The target is a GOLD domain-containing protein from Flavobacteriia.

Target sequence: MKKIAALIGIFLLVVSCSPENDEPNVNYELVPIQNVIIGDELYFGDENIITIQYSRPTTCHGFNGFVYEKDDFTRTIGVQNYVVENADCQAVTGEVIEKDFVFQPTATGMYTFKFWQGKDASGNNIFLELQREVIIQ

Starting nanobody, numbered sequentially along the chain: EVQLVESGGRLVRTGGSLRLSCAASGSTFSNYTVGWFRQAPGKEREVVALIGGFTGRTWHADFVKGRFTISRDNAKNTVYLQMNSLKPEDTAVYYCAAEGLITGKEYWGQGTQVTVSS

Predicted structure:
């Protein structure tokens, strides 16, 4: 069985390696989450606001939404940015961007949240990992 | 947990058409890269088509380009493979698979048999 990781690589090559830029002049990437603001308790059937704090790497980055993976009671969240290509991009330091992620659970219980914080030197994902109980209010 | 169920495989004649479906439960496809794969007897599994999670952009292998089309219906949480101009060499078990955009975790269906007769 071939690993789907090669499939992501093929897909990225099609998007990011367009030789003539005939598509819109942007690409997409995950950017590391710095911190989160999340309540001590979360509520079943409610819109629970989790505030995500991150910094964009360059002035060419902009918020494009969240990547959100569910696996049983584990919720993995990442911030996706678009990146404008062929522009005069400058590094950004000291900026904190806040974006609200809306969590609407359909089951009570203990949830594990994993907020993507980049990769280590070996290429392994780094997560800010938290546990929160979803209860009925 | 994410579970994938393929359907739609059957016997068809050369030149015929068939649509495969892959339904997901436990999560939504919009956060996953989803693909169709096939494996003929005695051959290695090969990628047929991919559809990107958030962007919905597609890719098709050269051996099916112009004949097969991957698509997604988010409301039904289903990915399709429209197969046209079928040939005997398209005979295989077709698998749906999904990969998490962050974690890389793979989910596979059990497969659906497509048989193309002369």
């Amino acid at each position: 069985m071939k690993k789907i990781a090669a499939l992501i690589g093929i897909f990225l090559l099609v998007v990011s390696c367009s030789p003539e830029n005939d598509e819109p002049n942007v690409n997409y990437e995950l950017v590391p989450i710095q911190n989160v603001i999340i309540g001590d308790e979360l509520y079943f059937g409610d819109e629970n606001i989790i505030t995500i704090q991150y910094s964009r790497p360059t002035t060419c980055h902009g918020f494009n939404g969240f990547v959100y993976e569910k696996d049983d009671f584990t919720r993995t969240i990442g911030v996706q940015n678009y990146v404008v290509e062929n522009a005069d991009c400058q590094a950004v330091t000291g900026e904190v961007i806040e974006k609200d992620f809306v969590f609407q659970p359909t089951a009570t219980g203990m949830y594990t949240f994993k907020f993507w914080q980049g990769k280590d030197a070996s290429g392994n994902n780094i997560f800010l990992e938290l546990q929160r109980e979803v209860i009925i209010q | 947990e994410v579970q994938l169920v393929e359907s739609g495989g059957r016997l068809v004649r050369t030149g015929g058409s068939l649509r495969l479906s892959c339904a997901a439960s436990g999560s939504t496809f919009s956060n996953y890269t989803v693909g169709w794969f096939r494996q003929a007897p005695g051959k290695e599994r090969e990628v047929v088509a991919l559809i990107g999670g958030f962007t919905g952009r597609t890719w098709h292998a050269d051996f099916v380009k112009g004949r097969f089309t991957i698509s997604r219906d988010n409301a039904k949480n289903t990915v399709y493979l429209q197969m046209n101009s079928l040939k005997p060499e398209d005979t295989a078990v077709y698998y749906c698979a999904a990969e998490g955009l962050i974690t890389g975790k793979e989910y596979w269906g059990q497969g659906t048999q497509v048989t193309v007769s002369s």

All structures and binding outcomes described here are computed rather than measured.

The first mutant combines Trp59Met in CDR2 with Gly100Tyr and Leu101Tyr in CDR3, and predicted affinity decreases sharply. In the parent, Leu101 rests against target Val67 and hydrogen-bonds through its backbone to target Glu69, while Trp59 and Gly100 only graze the target. The mutant cannot be placed reliably, so crowding by the adjacent tyrosines is only a possibility. The parent is kept, as it is whenever a mutant fails to improve on it.

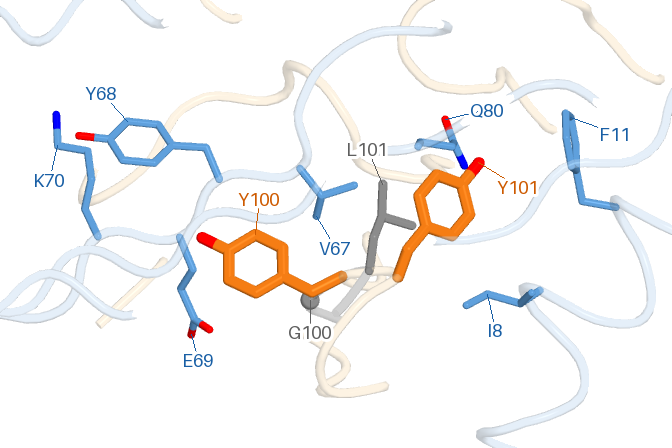
Leu101Tyr and Gly100Tyr near target Val67, Tyr68 and Glu69, with old side chains gray, new ones orange and target residues blue. Only one of the repeated predictions is pictured each time, with dashes for its possible hydrogen bonds; a bond that most other predictions lack is treated as absent in the text.

Leu50Val with Thr103Tyr is predicted to diminish binding greatly. Binder Leu50 only brushes target Leu7, but Thr103 lies against target Glu69 and Thr76, hydrogen-bonding to the glutamate through both backbone and side chain. No dependable complex emerges; tyrosine may be too long to reproduce threonine's close polar fit.

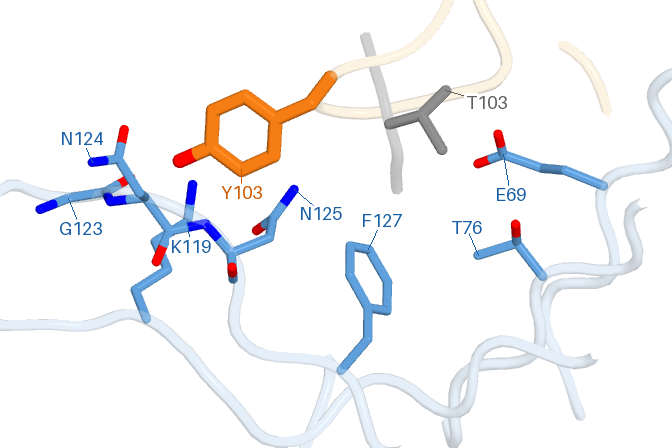
Thr103Tyr, overlaid on the parent's pose, near target Glu69, Thr76 and Asn125.

Leu101Ile leaves predicted affinity essentially unchanged. Both isomers contact target Val67 and make the backbone bond to Glu69, suggesting that either branching pattern suits this spot.

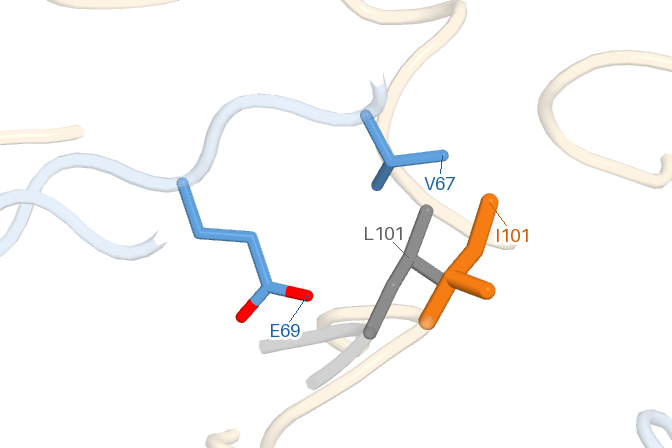
Leu101Ile beside target Val67 and Glu69.

With Glu99Lys and Ile102Leu, predicted affinity decreases. Binder residue 99 reverses charge and moves from target Ile4 and Ile8 to Phe11. Residue 102 stays in its largely hydrophobic pocket, gaining target Leu30 and Gly78 but losing Phe127. The nanobody shifts, and its Trp108 leaves target Ile4. Either mutation could be responsible.

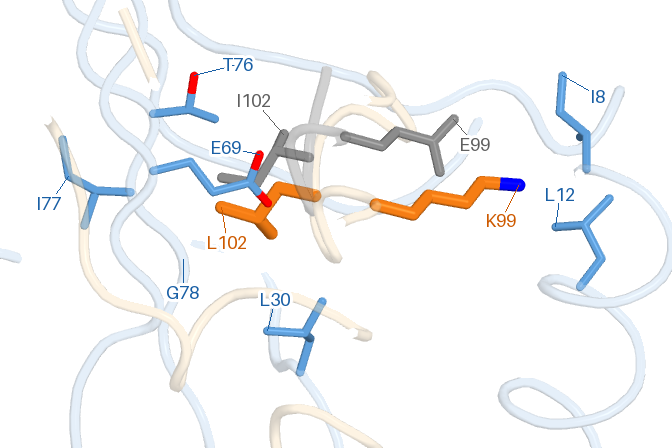
Ile102Leu and Glu99Lys with target Ile8, Leu30, Thr76 and Ile77.

Leu101Tyr alone is predicted to diminish binding. The ring keeps leucine's contacts and reaches target Leu30, but binder Asn31 no longer packs against target Tyr68, hinting that the bulk disturbs CDR1. The penalty is smaller than in the first mutant, so the mutations at 59 or 100 probably contribute there.

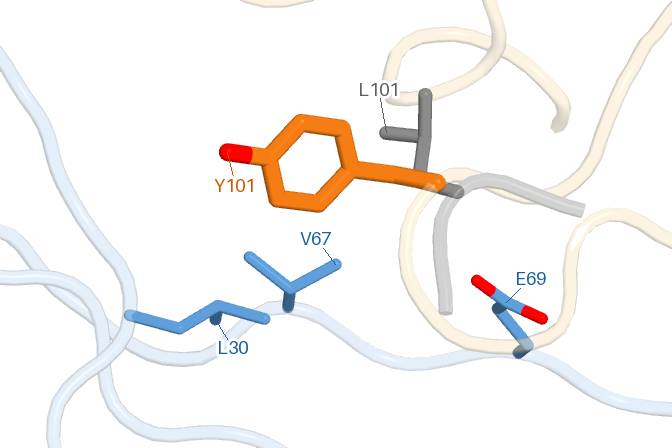
Leu101Tyr with target Leu30, Val67 and Glu69.

Gly52Ser with Ala97Val makes no appreciable difference to predicted binding. Binder residue 52 loses a glancing contact with target Phe11, and residue 97 loses its packing against target Ile4. Neither contact appears essential.

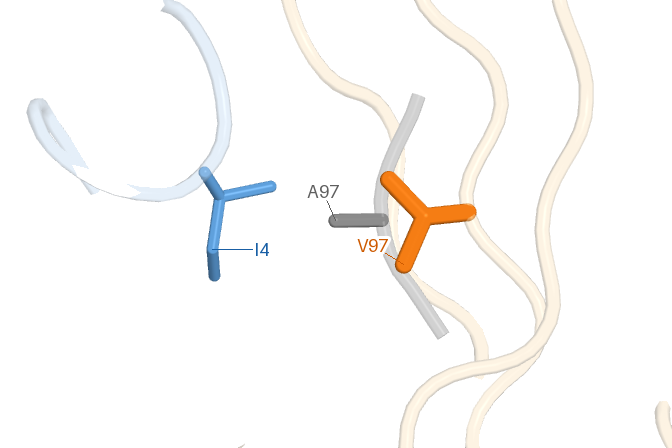
Ala97Val near target Ile4.

For Ser27Thr in CDR1, predicted affinity holds steady. Either small hydroxyl side chain merely skims target Lys70, and a new hydrogen bond from binder Tyr107 to target Asp71 brings no evident benefit.

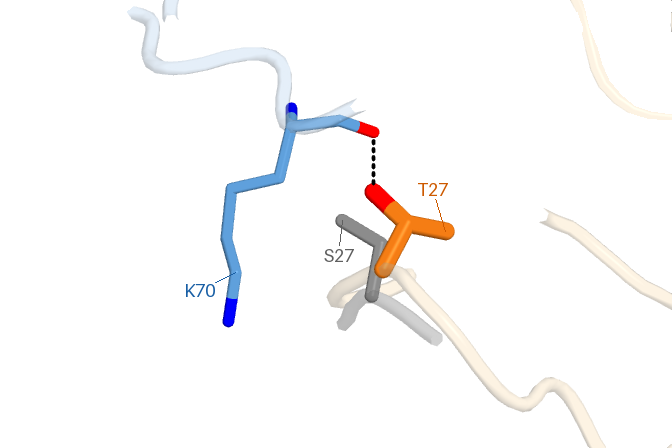
Ser27Thr near target Lys70.

Gly52Asp in CDR2 is predicted to boost binding, and this mutant becomes the parent. The aspartate makes no persistent target contact itself. Nearby, however, binder Phe54 gains packing against target Phe66 and Val67, and binder Arg57 against target Tyr28. Aspartate may favor a useful loop shape, a benefit not seen with serine in the earlier double mutant.

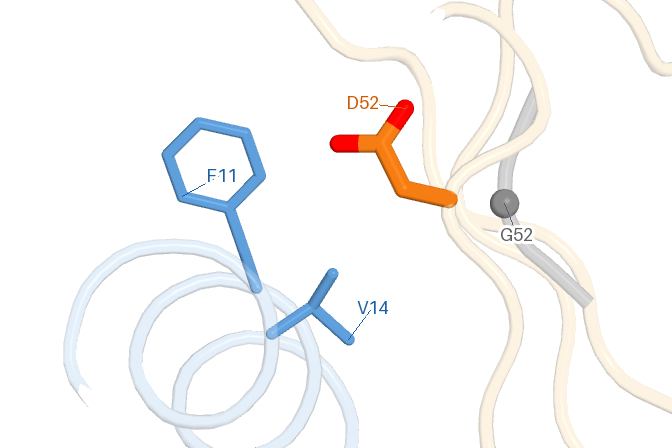
Gly52Asp near target Phe11 and Val14.

Gly100Ala decreases predicted affinity. Alanine presses against target Glu69, which glycine hardly reaches. Because that glutamate accepts hydrogen bonds from CDR3, even an added methyl group may strain the arrangement, or the loop may need glycine's backbone freedom.

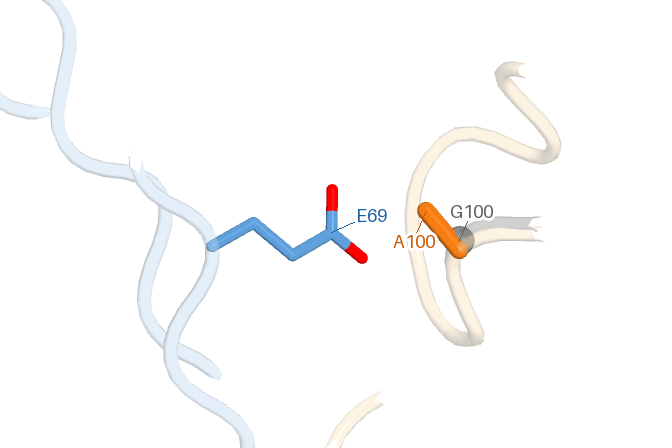
Gly100Ala beside target Glu69.

Together, Asn31Ser, Thr33Asn and Leu101Ile increase predicted affinity, and all three are carried forward. In CDR1, Ser31 keeps the packing and hydrogen bond to target Tyr68 and adds contact with Val67, while binder Asn33 has no stable partner. Ile101 preserves leucine's contacts. Its earlier neutrality points toward the CDR1 pair, perhaps through a closer fit of the smaller serine, though neither is tested alone.

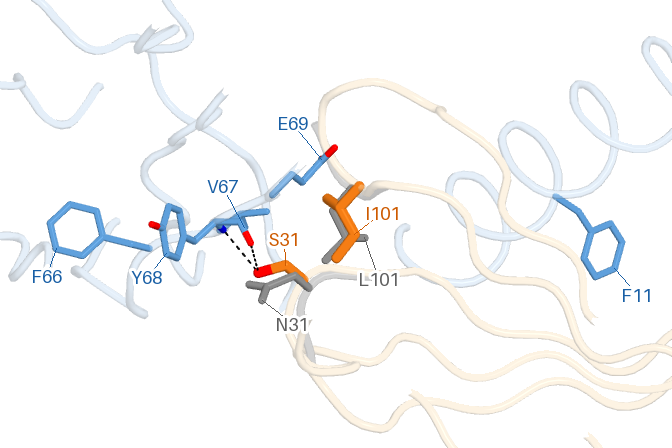
Asn31Ser and Leu101Ile with target Val67, Tyr68 and Glu69.

Ile102Val with Tyr107Asn is predicted to diminish binding. Valine keeps the backbone bonds and picks up target Leu30, but loses packing against Glu69 and Ile77, suggesting an underfilled pocket. Binder Asn107 loses tyrosine's faint contacts with target Lys70 and Asp71, and binder Ser31 and Lys105 also lose packing. The two mutations' effects cannot be separated.

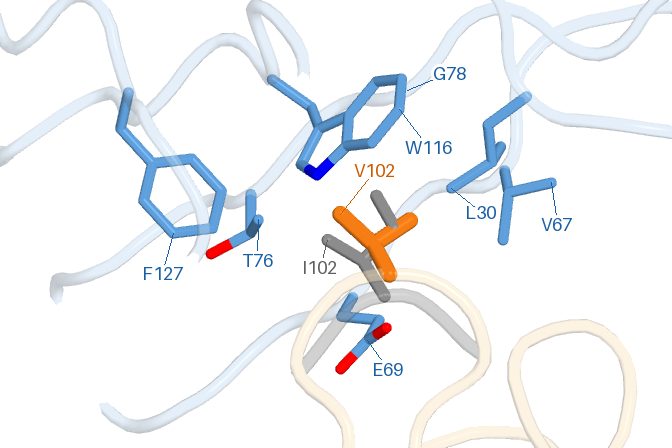
Ile102Val among target Leu30, Val67, Trp116 and Phe127.

With Trp59Asn and Glu99Thr, predicted affinity stays about level. Binder residue 59 has no lasting contact in either form. The shorter Thr99 withdraws from target Ile8, and binder Ile102 loses packing on target Glu69, apparently at little cost.

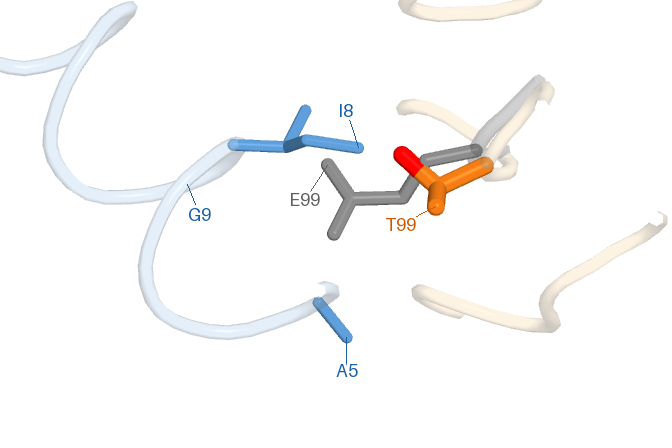
Glu99Thr near target Ala5, Ile8 and Gly9.

Thr103Lys with Glu106Leu causes a large decrease in predicted affinity. Lys103 retains the backbone bond to target Glu69 but loses the side-chain bond and packing there, and forms no salt bridge despite its opposite charge. Binder residue 106 remains peripheral, while Phe54 and Arg57 in CDR2 shed contacts. Loss of the threonine hydroxyl is a plausible cause, though it is not isolated.

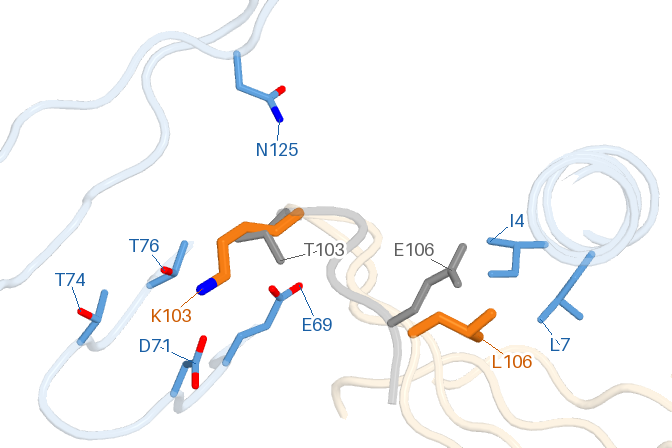
Thr103Lys and Glu106Leu with target Ile4, Leu7, Glu69 and Thr76.

The combination of Glu99Lys and Ile101Phe is predicted to diminish binding. Lys99 leaves target Ile8 and scarcely reaches Leu12, while binder Phe101 adds bulk without new partners. Binder Arg57 also loses a hydrogen bond to target Asn27. Both mutations echo earlier setbacks, with lysine at 99 and an aromatic ring at 101, so either may contribute.

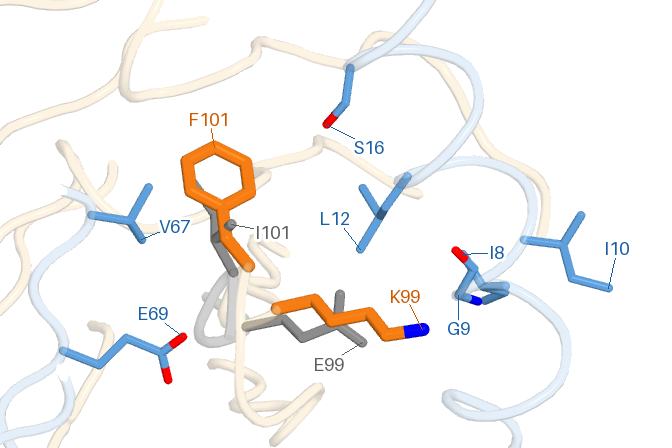
Glu99Lys and Ile101Phe with target Ile8, Leu12, Val67 and Glu69.

With Gly100His, predicted affinity decreases steeply. Glycine sits at the edge of target Glu69, and the mutant yields no trustworthy placement from which to read new contacts. Alongside the alanine result, this suggests that the loop has little room for a side chain here.

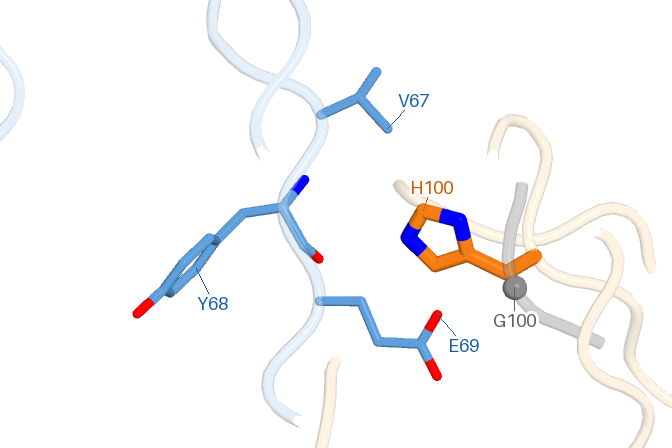
Gly100His near target Val67, Tyr68 and Glu69.

Phe54Leu with Ile102Leu is predicted to boost binding, and both are retained. Binder residue 54 moves from target Asn64 through Val67 to Tyr28, Glu29 and Leu30, keeping contact with Gln80 and adding a backbone hydrogen bond to it. Binder Leu102 keeps all of isoleucine's partners, this time including target Phe127, and adds Leu30. These gains may outweigh contacts lost by binder Ser31, Thr55 and Arg57, but neither mutation can be credited alone.

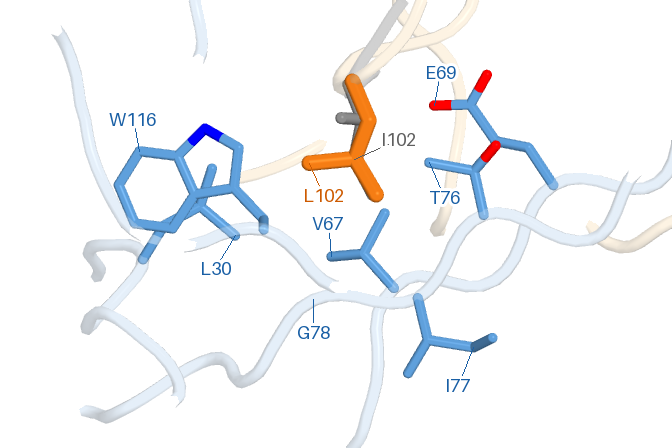
Ile102Leu among target Leu30, Val67, Ile77 and Trp116.

The best design carries Asn31Ser, Thr33Asn, Gly52Asp, Phe54Leu, Leu101Ile and Ile102Leu. Its interface is confidently modelled, and its predicted affinity is far above that of the starting nanobody.

Final sequence: EVQLVESGGRLVRTGGSLRLSCAASGSTFSSYNVGWFRQAPGKEREVVALIDGLTGRTWHADFVKGRFTISRDNAKNTVYLQMNSLKPEDTAVYYCAAEGILTGKEYWGQGTQVTVSS

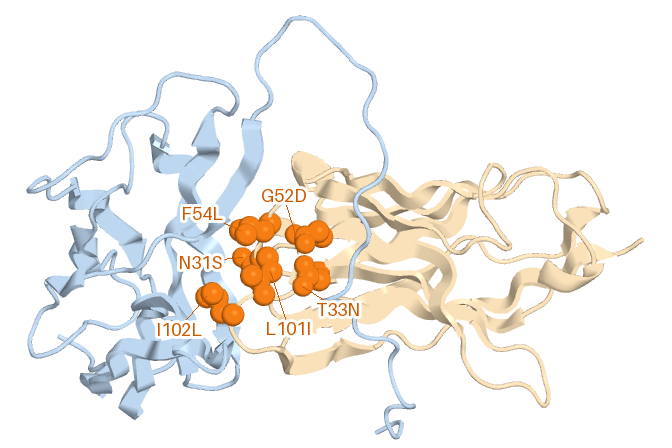
The final complex, with the target pale blue, the binder pale orange and side chains that differ from the start as orange spheres.

The predictions favor a binder whose CDR3 residues 101 to 103 hold target Glu69 through backbone hydrogen bonds. They prefer glycine at 100, leucine or isoleucine at 101, and threonine at 103, whose hydroxyl adds another bond. Leucine or isoleucine at 102 fills the pocket lined by target Val67, Ile77, Trp116 and Phe127. Binder Lys105 pairs with target Asp71, while framework Phe37 and Trp108 cover the target's hydrophobic N-terminal segment, though these three positions are untested.

Beyond CDR3, the predictions favor aspartate at 52, serine at 31 together with asparagine at 33, and leucine at 54 when paired with Leu102. They disfavor side chains at 100 and aromatic rings at 101. On the weaker evidence of combined mutants, lysine at 99, valine at 102 and long or bulky replacements for Thr103 are also best avoided.